A lone glutamate on a helix gives this site its character: it puts a negative charge beside a largely greasy groove, and that groove runs along an exposed strand edge. The target is a TonB C-terminal domain-containing protein from Chitinophagaceae, and the binder is a nanobody. Every structure and every binding outcome below is a computer prediction; none has been measured in the laboratory.

Target sequence: MITLSSVTLAQKDTTIQSTADSIFQKVDLEAAFPGGNAGWRKYLENNLNAEVPAVNGARPRTYTVIIQFIVDTSGNLSDFKALTNHGFGMEQEVTRVIIKGPKWEPAIHNGRKVKAFRKQPVTFQVNRE
Starting nanobody: QVQLVESGGGLVQAGGSLRLSCGASGTTSRIKSMGWYRQASGKQRELVASITDDGNTNYADSVKGRFTISRDNAKNTVYLQMNSLKPEDTAVYYCKAVRFSDTTAYLYWGQGTQVTVSS

In silico complex, binder last:
């Protein structure tokens, strides 16, 4: 890792190599689903299988799934990673729904489209009985 | 808090019919989807049929052509007409309702109604 310090050296020229040095964590305007929060909510209503945790045996409670992914300057999504591990198929279901969906609007930083991480929560509330 | 009350279960001979009903109360929010799951002893709960507020239906392959789901949005009530019943349809049938608020999907279940199909 560090010897790759080749990685930390100036001539490593992060501008010539990995997407890591061009991937923003904090931006002025985060990448967003088309139509913003309202579009996202409507998309979830029509596409999320809310039964997944319950039919896979999850006990009644509230589960918040967080999926991280990268949105590039063209709105393409990549590098999906579940930041939660509730199980019972929830992480897979949220990831499936995000992948099935449209391109996203890219993040904006300093007035320009940038490649950035996006963390998207989705909550399942499984009620008793 | 949504409450679901099922009715219509019972004992029936193979080839017979039953009609299940489920009413939802306790919410001012739009219920996106209602439907029925069933759980036979020792098995996982499985989808039987579902219907959205705009009328889109989904059926398990095992019940297509025999079961019909319908919905009365004004009464927040879902119905399952079960025809040509078979012993393998024996299960506890659970009403389900799904609503959304913000990015939260809320799943509610009824207490279940027993359907027993004798050969």
């Amino acid at each position: 890792m560090i010897t790759l310090s080749s990685v930390t050296l100036a001539q490593k020229d992060t501008t010539i190599q990995s997407t890591a040095d061009s991937i923003f964590q904090k931006v002025d305007l985060e990448a967003a689903f088309p139509g913003g929060n309202a579009g996202w909510r409507k998309y979830l209503e029509n596409n999320l299988n809310a039964e997944v945790p319950a039919v896979n045996g999850a006990r009644p409670r509230t589960y918040t799934v967080i999926i991280q992914f990268i949105v590039d300057t063209s709105g393409n999504l990549s590098d999906f990673k579940a930041l939660t591990n509730h199980g019972f198929g929830m992480e897979q279901e949220v990831t499936r729904v995000i992948i099935k969906g449209p391109k996203w609007e890219p993040a904006i930083h300093n007035g320009r489209k940038v490649k950035a991480f996006r963390k998207q929560p989705v909550t399942f509330q499984v009620n008793r009985e | 808090q949504v409450q679901l009350v099922e009715s219509g279960g019972g004992l029936v001979q193979a080839g017979g019919s039953l009609r299940l009903s489920c009413g939802a109360s306790g919410t001012t929010s739009r219920i996106k989807s209602m439907g029925w799951y069933r759980q036979a002893s020792g098995k996982q709960r499985e989808l039987v049929a579902s219907i959205t507020d705009d009328g889109n239906t989904n059926y398990a392959d095992s019940v297509k052509g025999r079961f019909t789901i319908s919905r009365d949005n004004a009464k927040n009530t879902v119905y399952l007409q079960m025809n040509s019943l078979k012993p393998e349809d024996t299960a506890v049938y659970y009403c389900k309702a799904v609503r959304f608020s913000d990015t939260t999907a809320y799943l509610y279940w009824g207490q279940g109604t027993q359907v027993t199909v004798s050969s």

Residues are numbered sequentially along each chain. The glutamate is the target's Glu51, and in the starting design the binder's Lys96 forms a salt bridge with it. The binder's long CDR3 loop lies along the target strand from Val122 to Val126, pairing backbone to backbone, while binder Phe100 reaches over to the target helix at Leu44, Glu45 and Leu48. Each variant below changes the working design, which is the best one so far.

The first variant is Y106F, in CDR3. It is predicted to bind about as well as the starting design, so the working design stays as it is. Tyr106 rests against the target's Gln125, and Phe106 does the same. The two side chains differ only by a hydroxyl, which probably contributes little here.

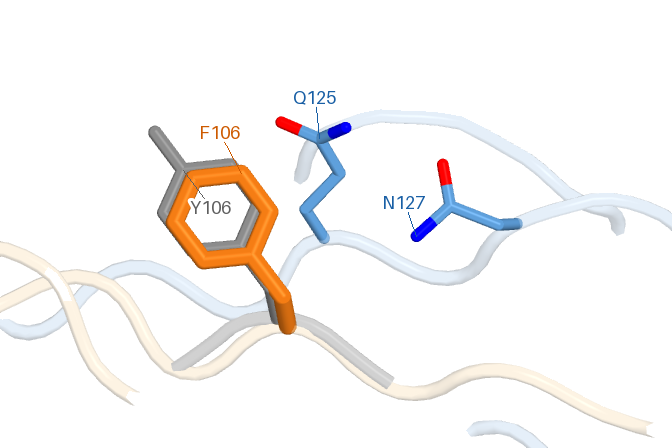
Y106F, with the old side chain in gray, the new one in orange and the target's Gln125 and Asn127 in blue. Dashes in these pictures mark polar contacts in a single prediction; the text goes by what most predictions agree on, which may be fewer bonds.

Next comes Y108I, near the end of CDR3. This variant is far inferior by the score and is dropped. Tyr108 lies against the target's Asn127, a contact that Ile108 hardly keeps. Two hydrogen bonds also vanish: the backbone pairing of Thr103 with target Thr123, and the one from the backbone of Leu107 to Asn127. An aliphatic side chain is probably a poorer partner than tyrosine for a polar asparagine.

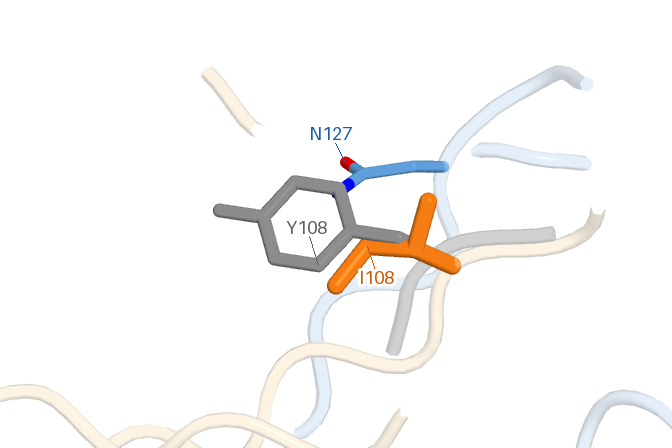
Y108I beside the target's Asn127.

A105T changes a CDR3 residue in the middle of the strand pairing. It is predicted to bind far worse, and the working design keeps Ala105. That alanine shares backbone hydrogen bonds with the target's Thr123 and Gln125; with threonine there, the model cannot place the residue reliably. Threonine's hydroxyl may be unwelcome so close to the greasy Leu48, Ala50 and Phe124.

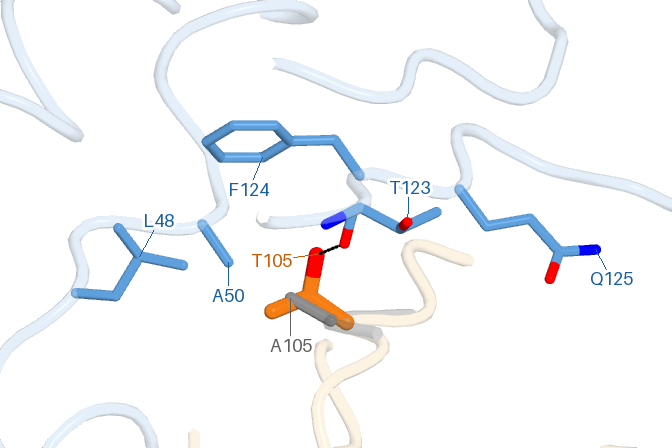
A105T, with the target's Leu48, Ala50, Thr123, Phe124 and Gln125.

In CDR1, the substitution is K32Y. By the score the result is much inferior, so Lys32 stays. Lys32 lies against the target's Glu45 and Asn46 and hydrogen-bonds to Asn46. Tyr32 has no dependable position in the model. The likely loss is the positive charge, which suits the neighboring Glu45 and which tyrosine cannot supply.

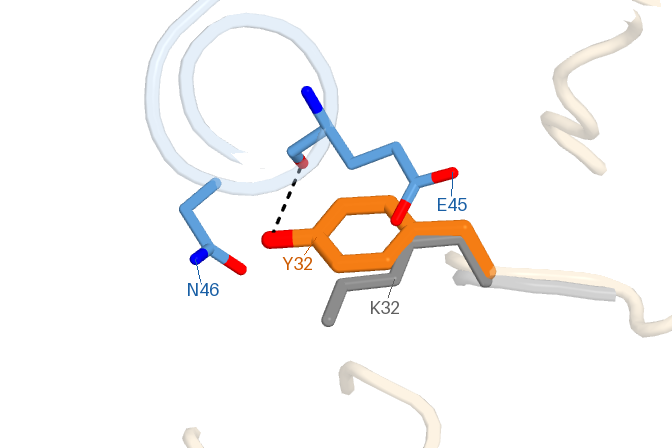
K32Y, with the target's Glu45 and Asn46.

F100H + T103L + L107Y alters three CDR3 residues at once. The variant is predicted to bind far worse, and none of the three is kept. Before the change, Phe100 packs against Leu44, Glu45 and Leu48 of the target, Thr103 touches Leu44 and pairs with Thr123, and Leu107 sits against Glu51 while pairing with Gln125 and Asn127. Afterward, none of the three new residues is modelled with confidence. Histidine is more polar than phenylalanine and may fit poorly between leucines, but the blame cannot be divided.

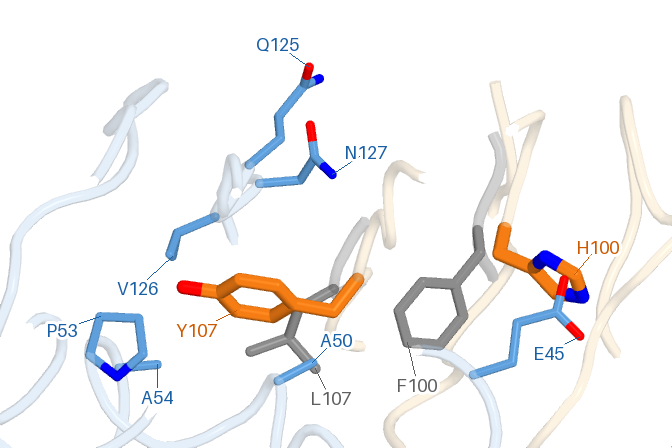
F100H and L107Y laid onto the earlier pose, near the target's Glu45, Ala50, Pro53, Ala54, Gln125, Val126 and Asn127.

F100I tests Phe100 by itself. It proves far inferior by the score, so the phenylalanine remains. The packing on the target's Leu44, Glu45 and Leu48 gives way to an uncertain placement. Isoleucine is just as greasy in character, so the missing piece is probably the broad aromatic ring.

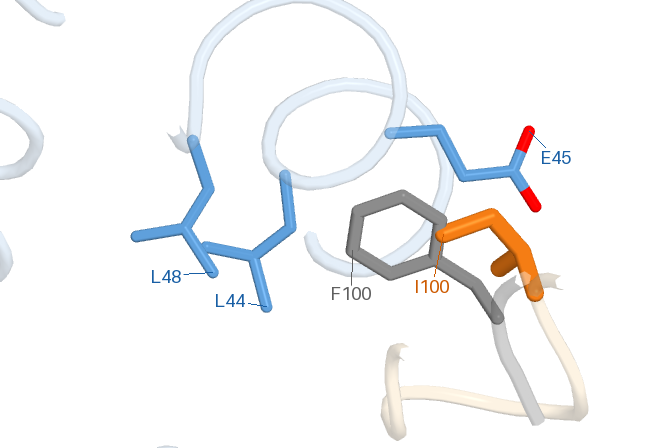
F100I laid onto the earlier pose, with the target's Leu44, Glu45 and Leu48.

F100L + A105Y + L107K again changes three CDR3 positions. Predicted binding is far worse, and the working design is unchanged. The contacts at stake are Phe100 on the helix, the backbone pairing of Ala105, and both the pairing and the Glu51 contact of Leu107. The model places none of the replacements securely. Leucine, like isoleucine, lacks the ring at 100, which may be part of the trouble, though the other two substitutions could matter as much.

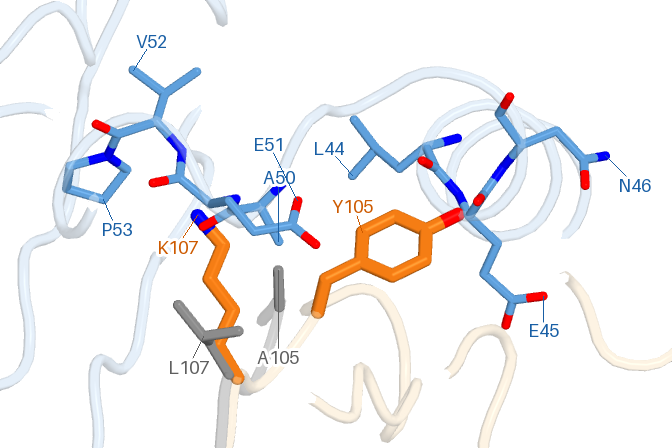
A105Y and L107K laid onto the earlier pose, near the target's Leu44, Glu45, Asn46, Ala50, Glu51, Val52 and Pro53.

F100Y keeps a ring at position 100 and adds a hydroxyl. This, too, is much inferior by the score and is not adopted. Tyr100 has no trustworthy position against Leu44, Glu45 and Leu48. The added polar group is probably costly beside the two target leucines, so a ring alone does not seem to be enough.

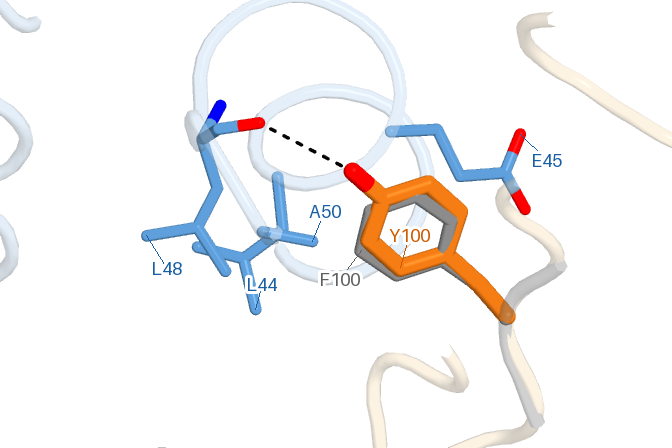
F100Y, with the target's Leu44, Glu45, Leu48 and Ala50.

D102K + A105F + L107F makes three substitutions in CDR3. It is predicted to bind better, and all three are carried forward into a new working design. Phe105 keeps the backbone pairing of Ala105 and adds packing on the target's Leu44, Leu48, Ala50, Val122 and Phe124. Phe107 likewise keeps its backbone bonds, but trades Leu107's contact with Glu51 for Ala50, Pro53, Ala54, Phe124 and Val126. Elsewhere, Ser33 and Tyr37 of the binder now hydrogen-bond to Glu51, while Lys32 loses its bond to Asn46 and Phe100 its contact with Leu48. Asp102 had touched the target's Arg41, which Lys102 hardly meets. The two large greasy rings probably account for much of the gain, but no variant separates the three changes.

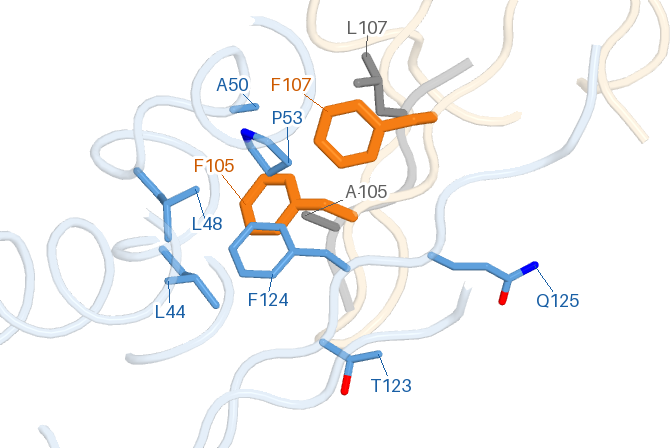
A105F and L107F, with the target's Leu44, Leu48, Ala50, Pro53, Thr123, Phe124 and Gln125.

Y106I returns to the position facing Gln125. The score barely distinguishes it from the working design, which therefore keeps Tyr106. Ile106 still rests on Gln125. Since phenylalanine also made no real difference, this spot seems to need neither a hydroxyl nor a ring.

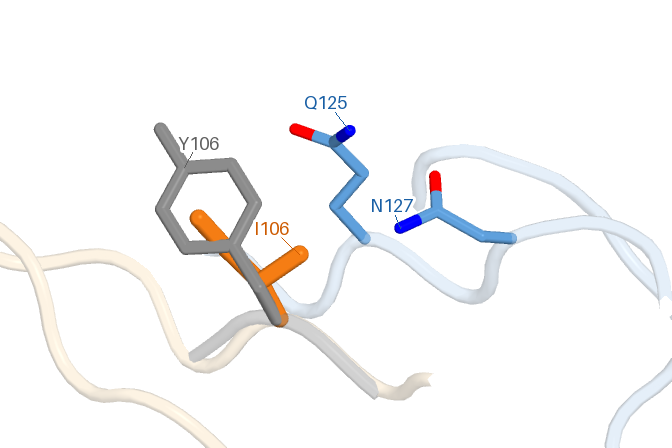
Y106I, with the target's Gln125 and Asn127.

T103N + Y106T + Y108L spreads its changes along CDR3. The variant is predicted to bind far worse and is set aside. In the working design, Thr103 lies on the target's Arg41, Tyr106 on Gln125 and Tyr108 on Asn127; all three replacements are left without a reliable pose. Leucine at 108 is aliphatic, like the isoleucine that failed there alone, so it is a reasonable suspect, but not a proven one.

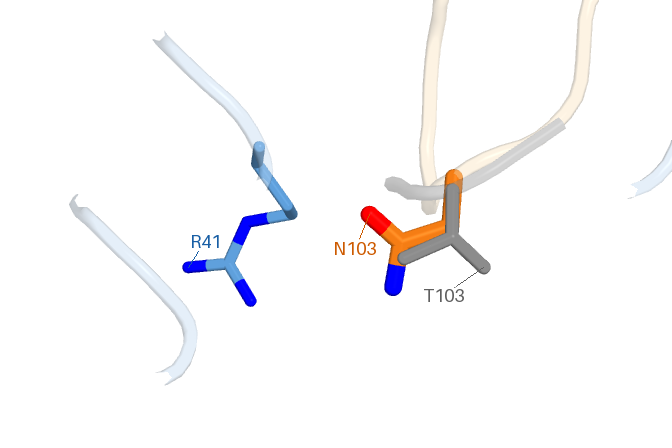
T103N, beside the target's Arg41.

F100Y + T103Y + F107L is far inferior by the score, and the working design stands. Phe100 now packs on the target's Arg41, Leu44 and Glu45, Thr103 touches Arg41, and Phe107 fills the space around Ala50, Pro53, Ala54, Phe124 and Val126. The model loses confidence in all three positions. The hydroxyl at 100 was harmful by itself in the earlier design and may be so again, with the other two shares unknown.

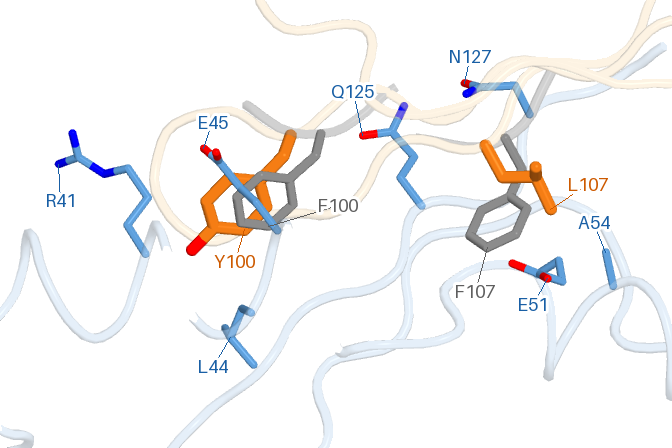
F100Y and F107L, with the target's Arg41, Leu44, Glu45, Glu51, Ala54, Gln125 and Asn127.

K102D + T103H + Y106F restores the original aspartate at 102 and changes two neighbors. Its predicted binding is much worse, so nothing is carried forward. Lys102 had almost no contact with the target's Arg41, Thr103 lay against that arginine, and Tyr106 covered Gln125; the new residues have no settled positions. An aspartate near an arginine should be favorable by charge, so the contacts do not explain this result.

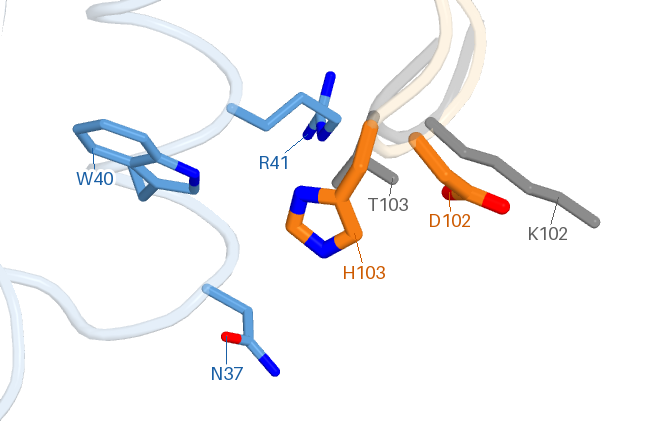
K102D and T103H, near the target's Asn37, Trp40 and Arg41.

T103G removes the side chain at position 103. By the score it is superior, and Gly103 joins the working design. Thr103 had packed on the target's Arg41, whereas Gly103 only grazes Arg41 and Thr123. The gain therefore does not come from added contact at this residue; having less bulk there may simply suit the loop.

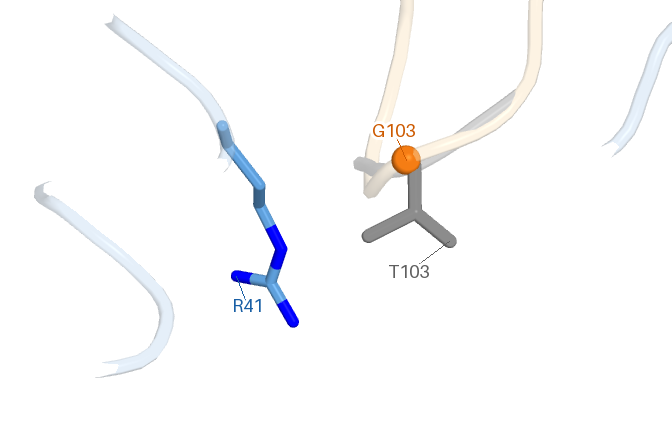
T103G, beside the target's Arg41.

G103I puts a large side chain at that same position. It is predicted to bind far worse, and the glycine stays. Gly103 makes only faint contact with Arg41 and Thr123, and Ile103 cannot be placed with confidence. This fits the idea that bulk is unwelcome here.

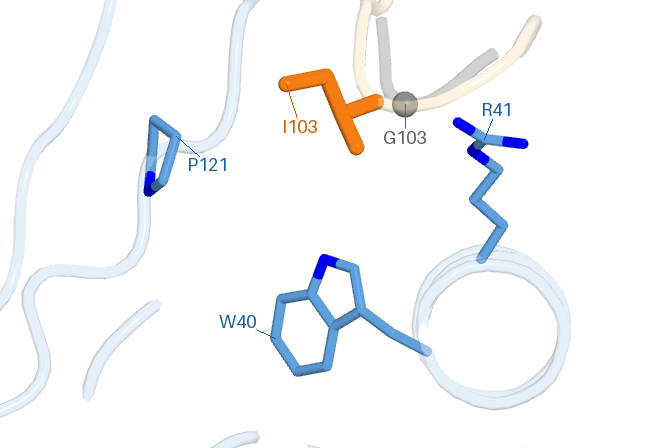
G103I laid onto the earlier pose, near the target's Trp40, Arg41 and Pro121.

F105A + Y106L + F107L shrinks two of the large side chains and changes the residue between them. The outcome is far inferior by the score, and the working design keeps all three of its residues. Here the pose survives, so the losses can be read directly. The backbone pairing persists, but Ala105 touches only Ala50, and Leu107 exchanges its greasy neighbors for Glu51. Leu106 still covers Gln125. Lys32 regains its bond to Asn46 and Phe100 its contact with Leu48, while Ser33 loses its bond to Glu51, Lys32 its bond to the backbone of Glu45, and Tyr37 its packing on Ala54. The lost greasy contact at 105 and 107 is the likeliest cause, though the substitutions were made together.

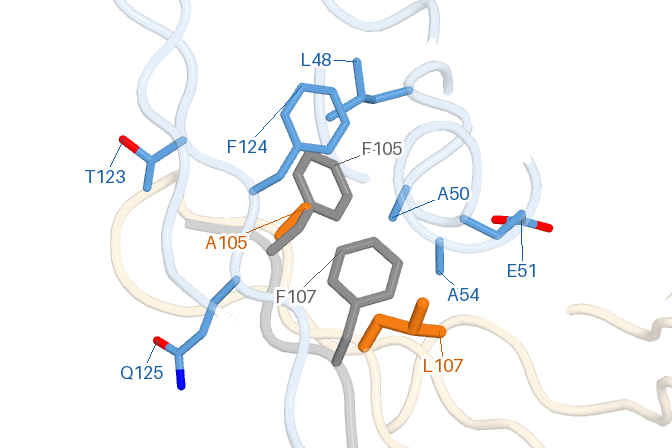
F105A and F107L, with the target's Leu48, Ala50, Glu51, Ala54, Thr123, Phe124 and Gln125.

F100V + F105V + Y106L replaces two phenylalanines with valine and Tyr106 with leucine. It is predicted to bind far worse and is not adopted. Phe100 had covered Arg41, Leu44 and Glu45 of the target, and Phe105 had spanned Leu44, Leu48, Ala50, Val122 and Phe124. None of the new residues is confidently placed. Valine is probably too small to replace either ring, although the separate effects remain unknown.

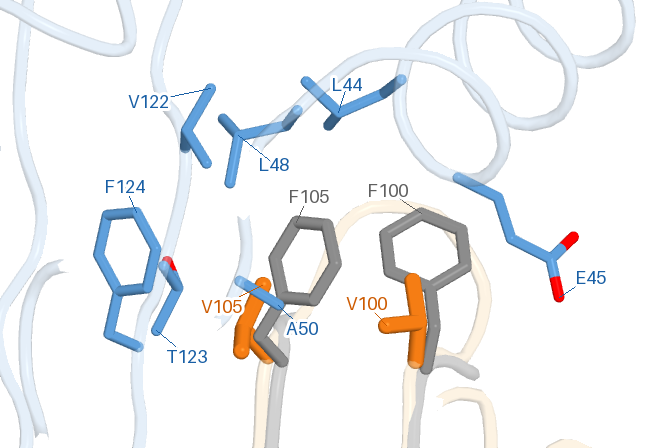
F100V and F105V laid onto the earlier pose, with the target's Leu44, Glu45, Leu48, Ala50, Val122, Thr123 and Phe124.

The overall best is the starting nanobody carrying D102K + A105F + L107F + T103G, which is predicted to bind better than the start.

Final design: QVQLVESGGGLVQAGGSLRLSCGASGTTSRIKSMGWYRQASGKQRELVASITDDGNTNYADSVKGRFTISRDNAKNTVYLQMNSLKPEDTAVYYCKAVRFSKGTFYFYWGQGTQVTVSS

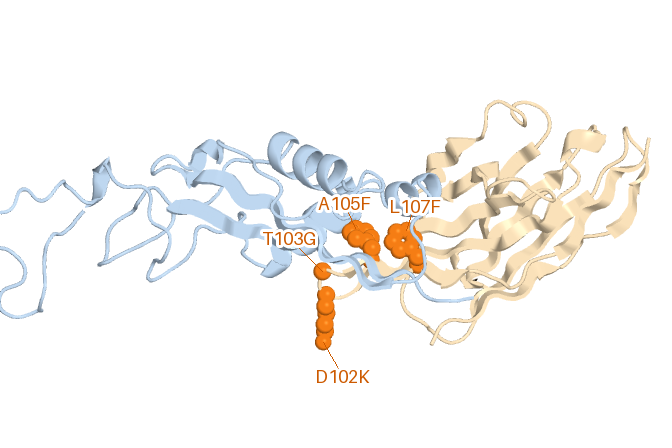
The final complex, with the target in pale blue, the nanobody in pale orange and the side chains that differ from the start as orange spheres.

The predictions favor a binder that pairs its CDR3 backbone with the target strand at Thr123, Gln125 and Asn127, and fills the neighboring greasy groove. Position 100 carries much of the interface and favors phenylalanine: isoleucine and tyrosine each fail alone. Positions 105 and 107 appear to favor phenylalanine as well, over Leu48, Ala50, Pro53, Ala54 and Phe124, but those two were only ever gained or lost in company. Threonine at 105 is best avoided.

Charge matters around the groove. Lys32 belongs near Glu45, at least in preference to tyrosine, and Lys96 pairs with Glu51, though that pairing was never tested by substitution. Position 108 favors tyrosine against Asn127 over isoleucine. Position 103 favors glycine, with threonine tolerated and isoleucine strongly disfavored. Position 106 is forgiving: tyrosine, phenylalanine and isoleucine score about alike over Gln125. Lysine at 102 came with the two phenylalanines, so its own value remains open.